# Antibody substitutions at a helix-and-strand site on HypA

A β-strand phenylalanine, accompanied by helical isoleucines and charged side chains, marks this site on the hydrogenase maturation factor HypA from Actinomycetes. The binder is an antibody Fv. None of these designs has been made or assayed; structures and outcomes alike are computed.

Target sequence: MHELSICGAIAGIVTERAGDRRVRTVYLQVGQLRQVVPDTLVYCWSLVTADTALDGSRIAVERIAARITCRTCAATREMGDVPSFLCTACAGTDIDVVAGEEFLITSLELAEA

Starting Fv: VH: QVQLVQSGAEVKKPGSSVKVSCKASGGYDLFAIISWVRQAPGQGLEWMGWILLFDGTTNYAQKFQGRVIITADESSNTAYMELNSLKSEDTAVYYCAKSNRPYRGGSGGRFDLDFAIWGQGTMVTVSS VL: DIVLTQTPLSLPVSLGDQASISCRSSQSLLDSNGNNYLHWYLQKPGQSPKLLIYKASRRFSGVPDRFSGSGSGTDFTLKISRVEAEDLGVYFCSQSFEEGTATFGAGTKLELK

Predicted structure:
Amino acid sequence: MHELSICGAIAGIVTERAGDRRVRTVYLQVGQLRQVVPDTLVYCWSLVTADTALDGSRIAVERIAARITCRTCAATREMGDVPSFLCTACAGTDIDVVAGEEFLITSLELAEA
Amino acid sequence: QVQLVQSGAEVKKPGSSVKVSCKASGGYDLFAIISWVRQAPGQGLEWMGWILLFDGTTNYAQKFQGRVIITADESSNTAYMELNSLKSEDTAVYYCAKSNRPYRGGSGGRFDLDFAIWGQGTMVTVSS
Amino acid sequence: DIVLTQTPLSLPVSLGDQASISCRSSQSLLDSNGNNYLHWYLQKPGQSPKLLIYKASRRFSGVPDRFSGSGSGTDFTLKISRVEAEDLGVYFCSQSFEEGTATFGAGTKLELK
């Protein structure tokens, strides 16, 4: 998914949700496994919102670490910076992803009219 | 955890339409897929279609193509299922459901219709 | 459409019995990565369905270990090692092999003798 397209979708949703009120900040939770670069998302947001009702607003991205559970031995761990779908306790490959796939608009900071 | 809360029961006449709502709790999940599944009294489950909240893309089961419209309202985090030209055989409980994992997009991910979260169901009765 | 055939349609049991439910698919549900897109649900009387097993053998969060799924390709089995009163209800298999579509089996009612 291209970051510019994602920002376009977010802008549409935020505009509908805010109505006539001015948006200061859009709060996001973005999972590690979405492979979205926060700095690129921030840059694309400025492009999509320029000369719109959202001009001057920003996005704040909370990165959610990927977590996996081994179905063989039940060990749970964070995946680390380089994705690996291997259990470090038993070397098993039967893995469930239990966090890290989020893309949530969690809240908006609005200004008084 | 996300909860799905549906609108109340409805009694409809043949030939009319019904629109059932499904409100999701929590943050707006950009890549959520909301499906609609129905169950006639004493019968099995029948998948009707889904909507991807990201861009409003829908896919409908062939049986319902042309009669069902699935939509979403971004401002209220609510999905809707509208079924037109109602007949008595459309009497059923209508469920919304959310897949276990969100849609991953074009980065090589596959999405599945393994419904982990279900609404409470909405009884729609079609009678004269 | 992919057709799922469940057997038996009704399964009378005594509490403590082992129970076995079959789901047969009209075509293979196994992809090139070794995943079987077959899922199991329990619907208790007056309740919404609940996911028990996904991808043939993976227990969903909170599901007791007396439930197990097995099988591959076209033939799948759900087993309950010792039936408890809360296990009574209707069991459905479903498939999601063709991305973005789903079908359900007709159901198997697990009921007391």

Numbering is sequential along each chain. Antibody residues are marked VH or VL, and unmarked residues belong to HypA. Each trial is compared with the current lead, initially the starting Fv.

## 1. VH Y28W + D29E + R101H

In CDR-H1, VH Tyr28 rests on Ile13 and forms a backbone hydrogen bond with Ile105, while VH Asp29 lies against Leu104. VH Arg101, in CDR-H3, makes a salt bridge with Glu101. The combination is predicted to weaken binding greatly and is dropped. No reliable pose emerges. Extra bulk beside the strand or loss of charge could be responsible.

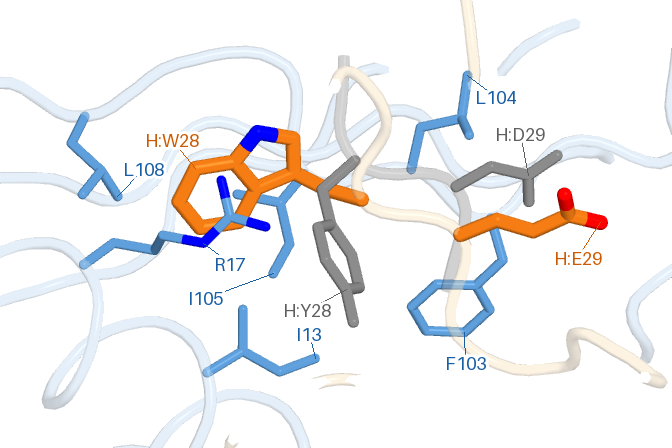
VH Y28W + D29E near Ile13, Leu104 and Ile105, with old side chains gray, new ones orange and target residues blue. These views use one predicted model apiece and draw its polar contacts as dashes; only those that persist from model to model count as bonds in the text.

## 2. VH P102G

VH Pro102, in CDR-H3, only grazes Arg34 and Glu101. With glycine here, predicted binding weakens sharply, and the substitution is discarded. The complex cannot be modelled with confidence. Since proline restricts the backbone and glycine frees it, the ring may matter mainly for loop shape.

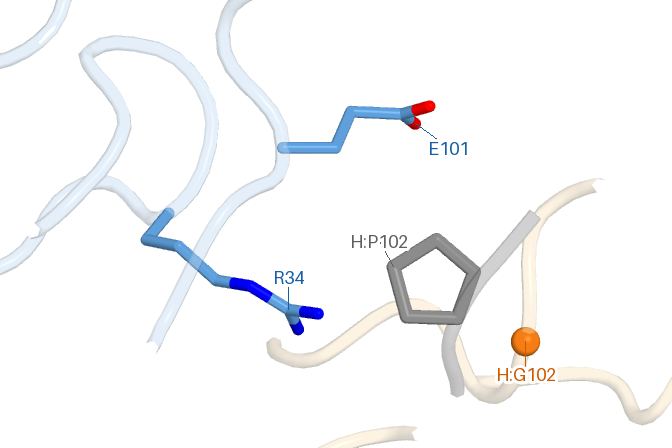
VH P102G beside Arg34 and Glu101, with the variant superposed on the earlier pose.

## 3. VH R101K + S107P

VH Arg101 pairs with Glu101, whereas VH Ser107, further along CDR-H3, has no persistent target contact. Together the substitutions are predicted to weaken binding, so neither is retained. The pose is uncertain. Lysine preserves the charge, and proline might distort the loop, but their effects cannot be separated.

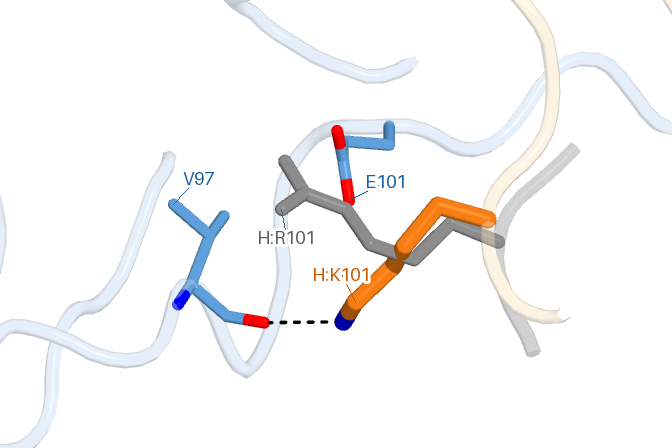
VH R101K near Val97 and Glu101.

## 4. VH P102N

Asparagine replaces VH Pro102 at its glancing contact with Arg34 and Glu101. The prediction is much weaker binding, and proline stays. Again there is no dependable pose. Asparagine offers hydrogen-bonding groups but, like glycine, lacks the ring that presumably organizes this loop.

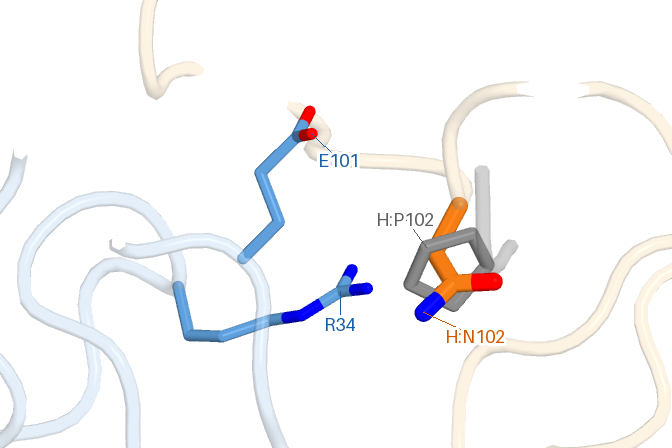
VH P102N beside Arg34 and Glu101.

## 5. VH F54Y

VH Phe54, in CDR-H2, packs against helical Ile6 and Ala9. Adding a hydroxyl is predicted to weaken binding substantially, and the starting Fv remains the current lead. The variant has no well-defined placement. This nonpolar patch may leave the hydroxyl without room or a hydrogen-bond partner.

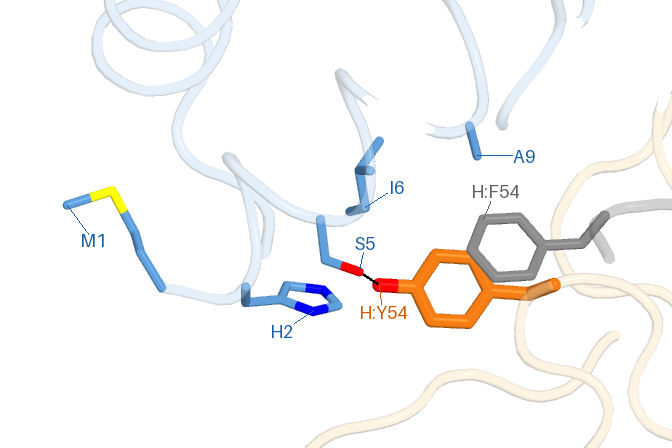
VH F54Y near Ser5, Ile6 and Ala9.

## 6. VH G27P

VH Gly27, in CDR-H1, brushes the strand residues Leu104, Ile105 and Thr106. Proline is predicted to strengthen binding, and this variant becomes the current lead. The new ring packs on Leu104. It probably adds nonpolar contact while steadying the neighboring backbone, which pairs with the target strand.

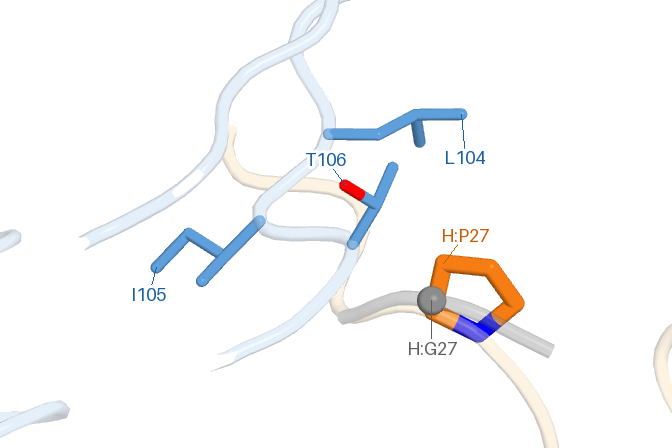
VH G27P alongside Leu104, Ile105 and Thr106.

## 7. VH F31W + F54I + R101M

In the current lead, VH Phe31 of CDR-H1 contacts Ile6, Arg34 and Phe103, and VH Phe54 covers Ser5, Ile6 and Ala9. VH Arg101 now pairs with Asp96. Predicted binding weakens, and the set is rejected.

VH Trp31 keeps Arg34 and Phe103 but trades Ile6 for Met1, and VH Ile54 packs only on Met1. VH Met101 has a backbone hydrogen bond to Arg34 but no salt bridge. Poorer helix coverage and lost charge pairing are both plausible causes.

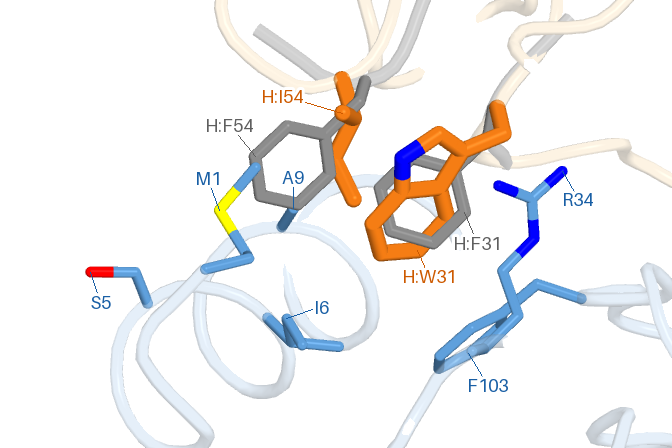
VH F31W + F54I among Met1, Ile6, Ala9, Arg34 and Phe103.

## 8. VH L30S + R101K + R104K

VH Leu30, in CDR-H1, packs on Ile10 and Phe103 and joins the latter through a backbone hydrogen bond. In CDR-H3, VH Arg101 and VH Arg104 pair with Asp96 and Glu101, respectively. The changes are predicted to weaken binding severely and are set aside. No credible pose is obtained. Serine cannot supply leucine's hydrophobic bulk, although the lysines may also contribute.

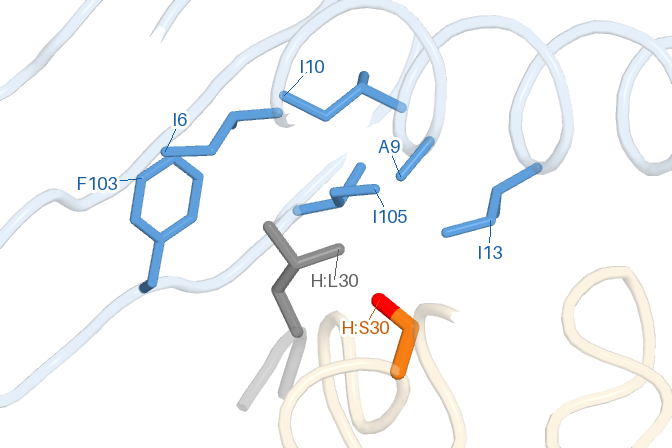
VH L30S near Ile10, Phe103 and Ile105, with the variant superposed on the earlier pose.

## 9. VH R101N + R104G

VH Arg101 forms a salt bridge with Asp96, and VH Arg104 both packs against and pairs with Glu101. A large weakening of binding is predicted, leaving the current lead unchanged. The binding mode is unresolved. Neutral replacements likely leave CDR-H3 poorly matched to these acidic residues, and glycine may also loosen it.

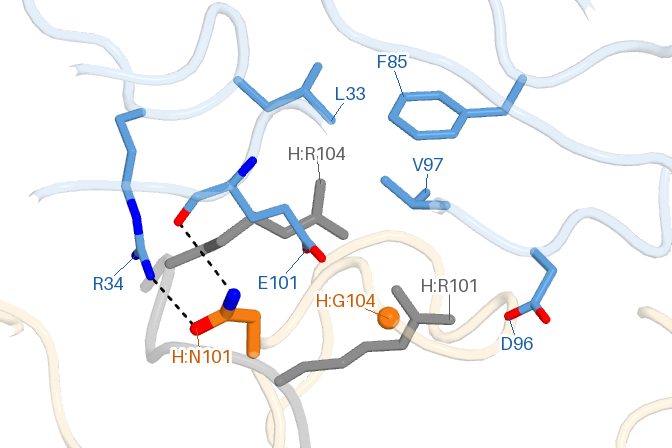
VH R101N + R104G near Arg34, Asp96 and Glu101.

## 10. VH Y28V + R101K

VH Tyr28 lies against Ile13, Arg17 and Ile105, with its backbone bonded to Ile105, while VH Arg101 pairs with Asp96. This pair is predicted to strengthen binding and joins VH G27P in the current lead.

VH Val28 retains the backbone bond and the packing on Ile13 and Ile105. VH Lys101 keeps the salt bridge and adds a hydrogen bond to the Val97 backbone. Elsewhere, framework VH Glu74 gains contact with Ala9, while VH Pro27 no longer packs on Leu104, nor VH Ser75 on Glu16. Valine's β-branched shape may suit strand pairing, but neither substitution can be credited alone. The lysine's success in this company suggests it need not have caused the losses in trials 3 and 8.

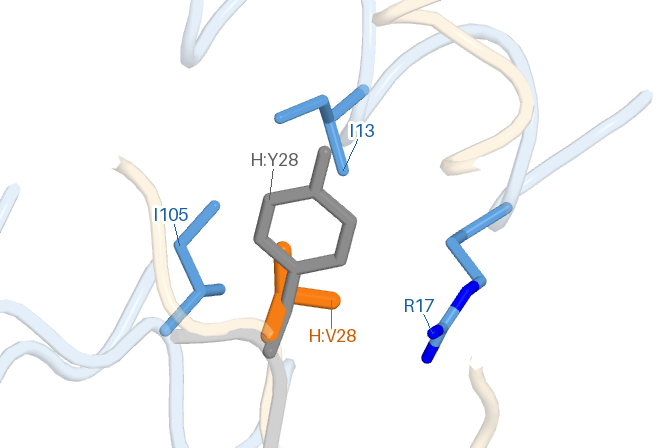
VH Y28V beside Ile13, Arg17 and Ile105.

## 11. VH F31Y

VH Phe31 sits against Ile6, Arg34 and Phe103. Tyrosine is predicted to weaken binding markedly and is not kept. Its ring still meets Arg34 and Phe103 but no longer packs on Ile6. The hydroxyl may be costly to accommodate near this hydrophobic surface.

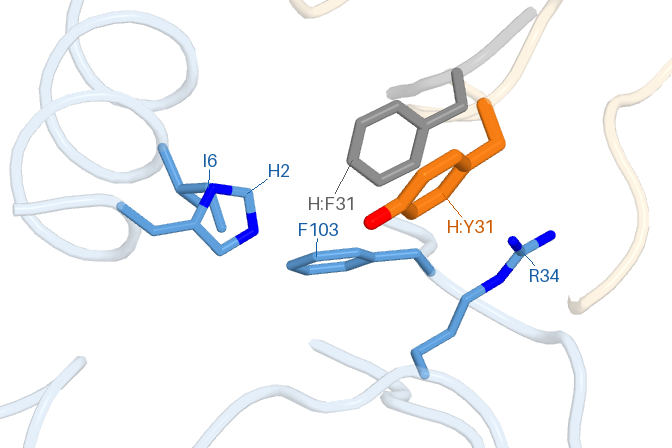
VH F31Y among Ile6, Arg34 and Phe103.

## 12. VH V28I + VH L53S + VL R58T

VH Val28 packs on Ile13 and Ile105, and VH Leu53, in CDR-H2, has no lasting target contact. VL Arg58, in CDR-L2, pairs with Asp96 but also presses against the like-charged Arg71. Binding is predicted to strengthen, and all three substitutions enter the current lead.

VH Ile28 keeps the backbone bond to Ile105 and now packs on Arg17. VH Ser53 stays out of steady contact, and VL Thr58 hydrogen-bonds to Arg71. VH Pro27 gains packing on Leu104 and Thr106, VH Glu74 shifts from Ala9 to Ile13, and VH Phe31 loses Ile6. Relief of charge repulsion may outweigh the lost salt bridge, though the individual contributions are unknown.

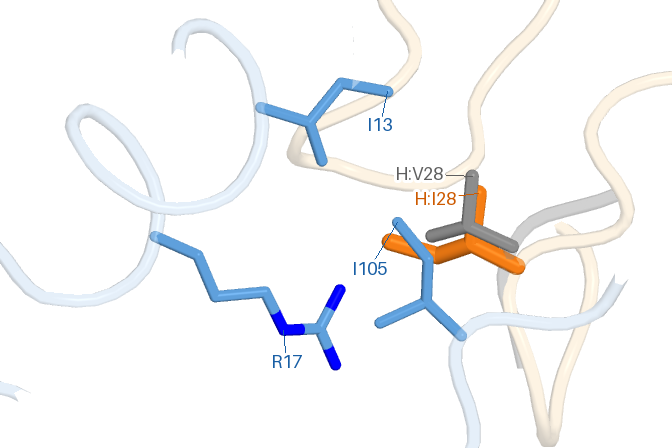
VH V28I beside Ile13, Arg17 and Ile105.

## 13. VH I28T

VH Ile28 packs on Arg17 and pairs with the Ile105 backbone. With threonine, predicted binding is far weaker, so isoleucine stays. VH Thr28 preserves the backbone bond, packs on Ile105 and hydrogen-bonds to Arg17. The contacts alone do not explain the loss; perhaps a small polar side chain shields this hydrophobic region poorly.

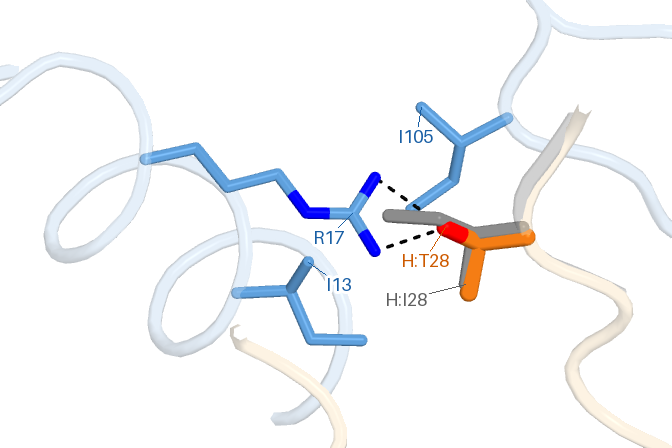
VH I28T near Ile13, Arg17 and Ile105.

## 14. VH I28L + VL Y54P

VH Ile28 contacts Arg17 and the Ile105 backbone, while framework VL Tyr54 both packs on and hydrogen-bonds to Asp96. These substitutions are predicted to weaken binding greatly and are discarded. VH Leu28 loses the backbone bond and merely skims Phe103 and Leu104, and VL Pro54 has no stable target contact. Either altered side-chain branching or a disturbed framework could be responsible.

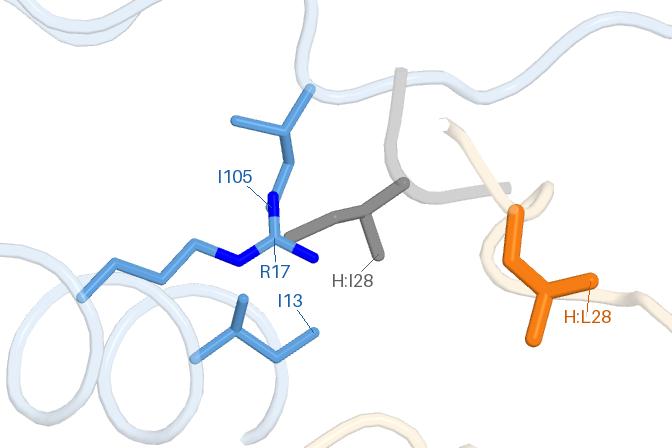
VH I28L near Ile13, Arg17 and Ile105.

## 15. VH P102K

In the current lead, VH Pro102 packs on Glu101. Lysine is predicted to weaken binding and is not adopted. Despite its complementary charge, it scarcely reaches Glu101. Neighboring VH Lys101 loses its bonds to Asp96 and Val97 and takes over from VH Tyr103 in making a backbone hydrogen bond to Arg34. This rearrangement, like the glycine and asparagine results, suggests that proline holds the loop in register.

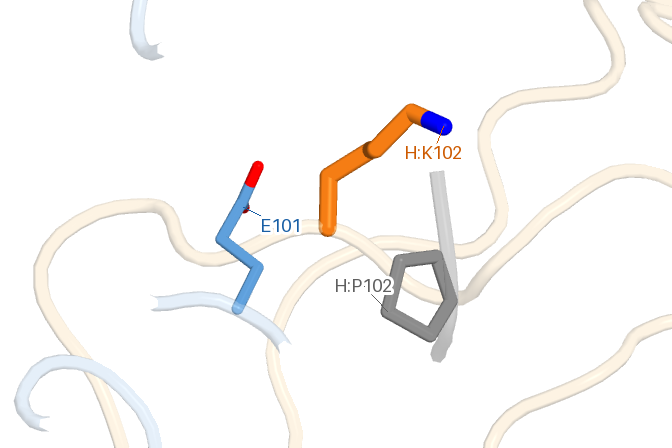
VH P102K beside Glu101, with the previous binder superposed on the new pose.

## Final design and site preferences

The best design comes from trial 12 and carries VH G27P + Y28I + L53S + R101K with VL R58T. It is predicted to bind far more strongly than the starting Fv, with a confidently modelled interface.

Final Fv: VH: QVQLVQSGAEVKKPGSSVKVSCKASGPIDLFAIISWVRQAPGQGLEWMGWILSFDGTTNYAQKFQGRVIITADESSNTAYMELNSLKSEDTAVYYCAKSNKPYRGGSGGRFDLDFAIWGQGTMVTVSS VL: DIVLTQTPLSLPVSLGDQASISCRSSQSLLDSNGNNYLHWYLQKPGQSPKLLIYKASTRFSGVPDRFSGSGSGTDFTLKISRVEAEDLGVYFCSQSFEEGTATFGAGTKLELK

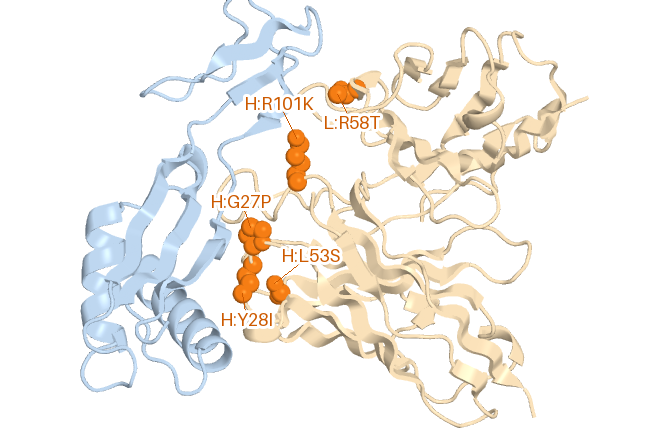
The final complex, with HypA pale blue, the Fv pale orange and side chains that differ from the start as orange spheres.

The predictions favor a CDR-H1 that pairs with the target strand, through backbone bonds from VH Ile28 to Ile105 and from VH Leu30 to Phe103. Nonpolar side chains suit this region: proline at VH 27 against Leu104 and Thr106, isoleucine or valine at VH 28, and leucine at VH 30 against Ile10, Phe103 and Ile105. Phenylalanine is preferred at VH 31, against Arg34 and Phe103, and at VH 54, against Ile6 and Ala9.

Toward Asp96 and Glu101, the predictions favor positive side chains at VH 101 and VH 104, with proline at VH 102 and with VL Tyr54 retained. A neutral hydrogen-bonding residue at VL 58 appears to suit Arg71. These preferences, apart from the proline, rest on combined substitutions. The clearest changes to avoid are tyrosine at VH 31 or VH 54, threonine at VH 28, and replacement of VH Pro102, even by a residue whose charge matches the target.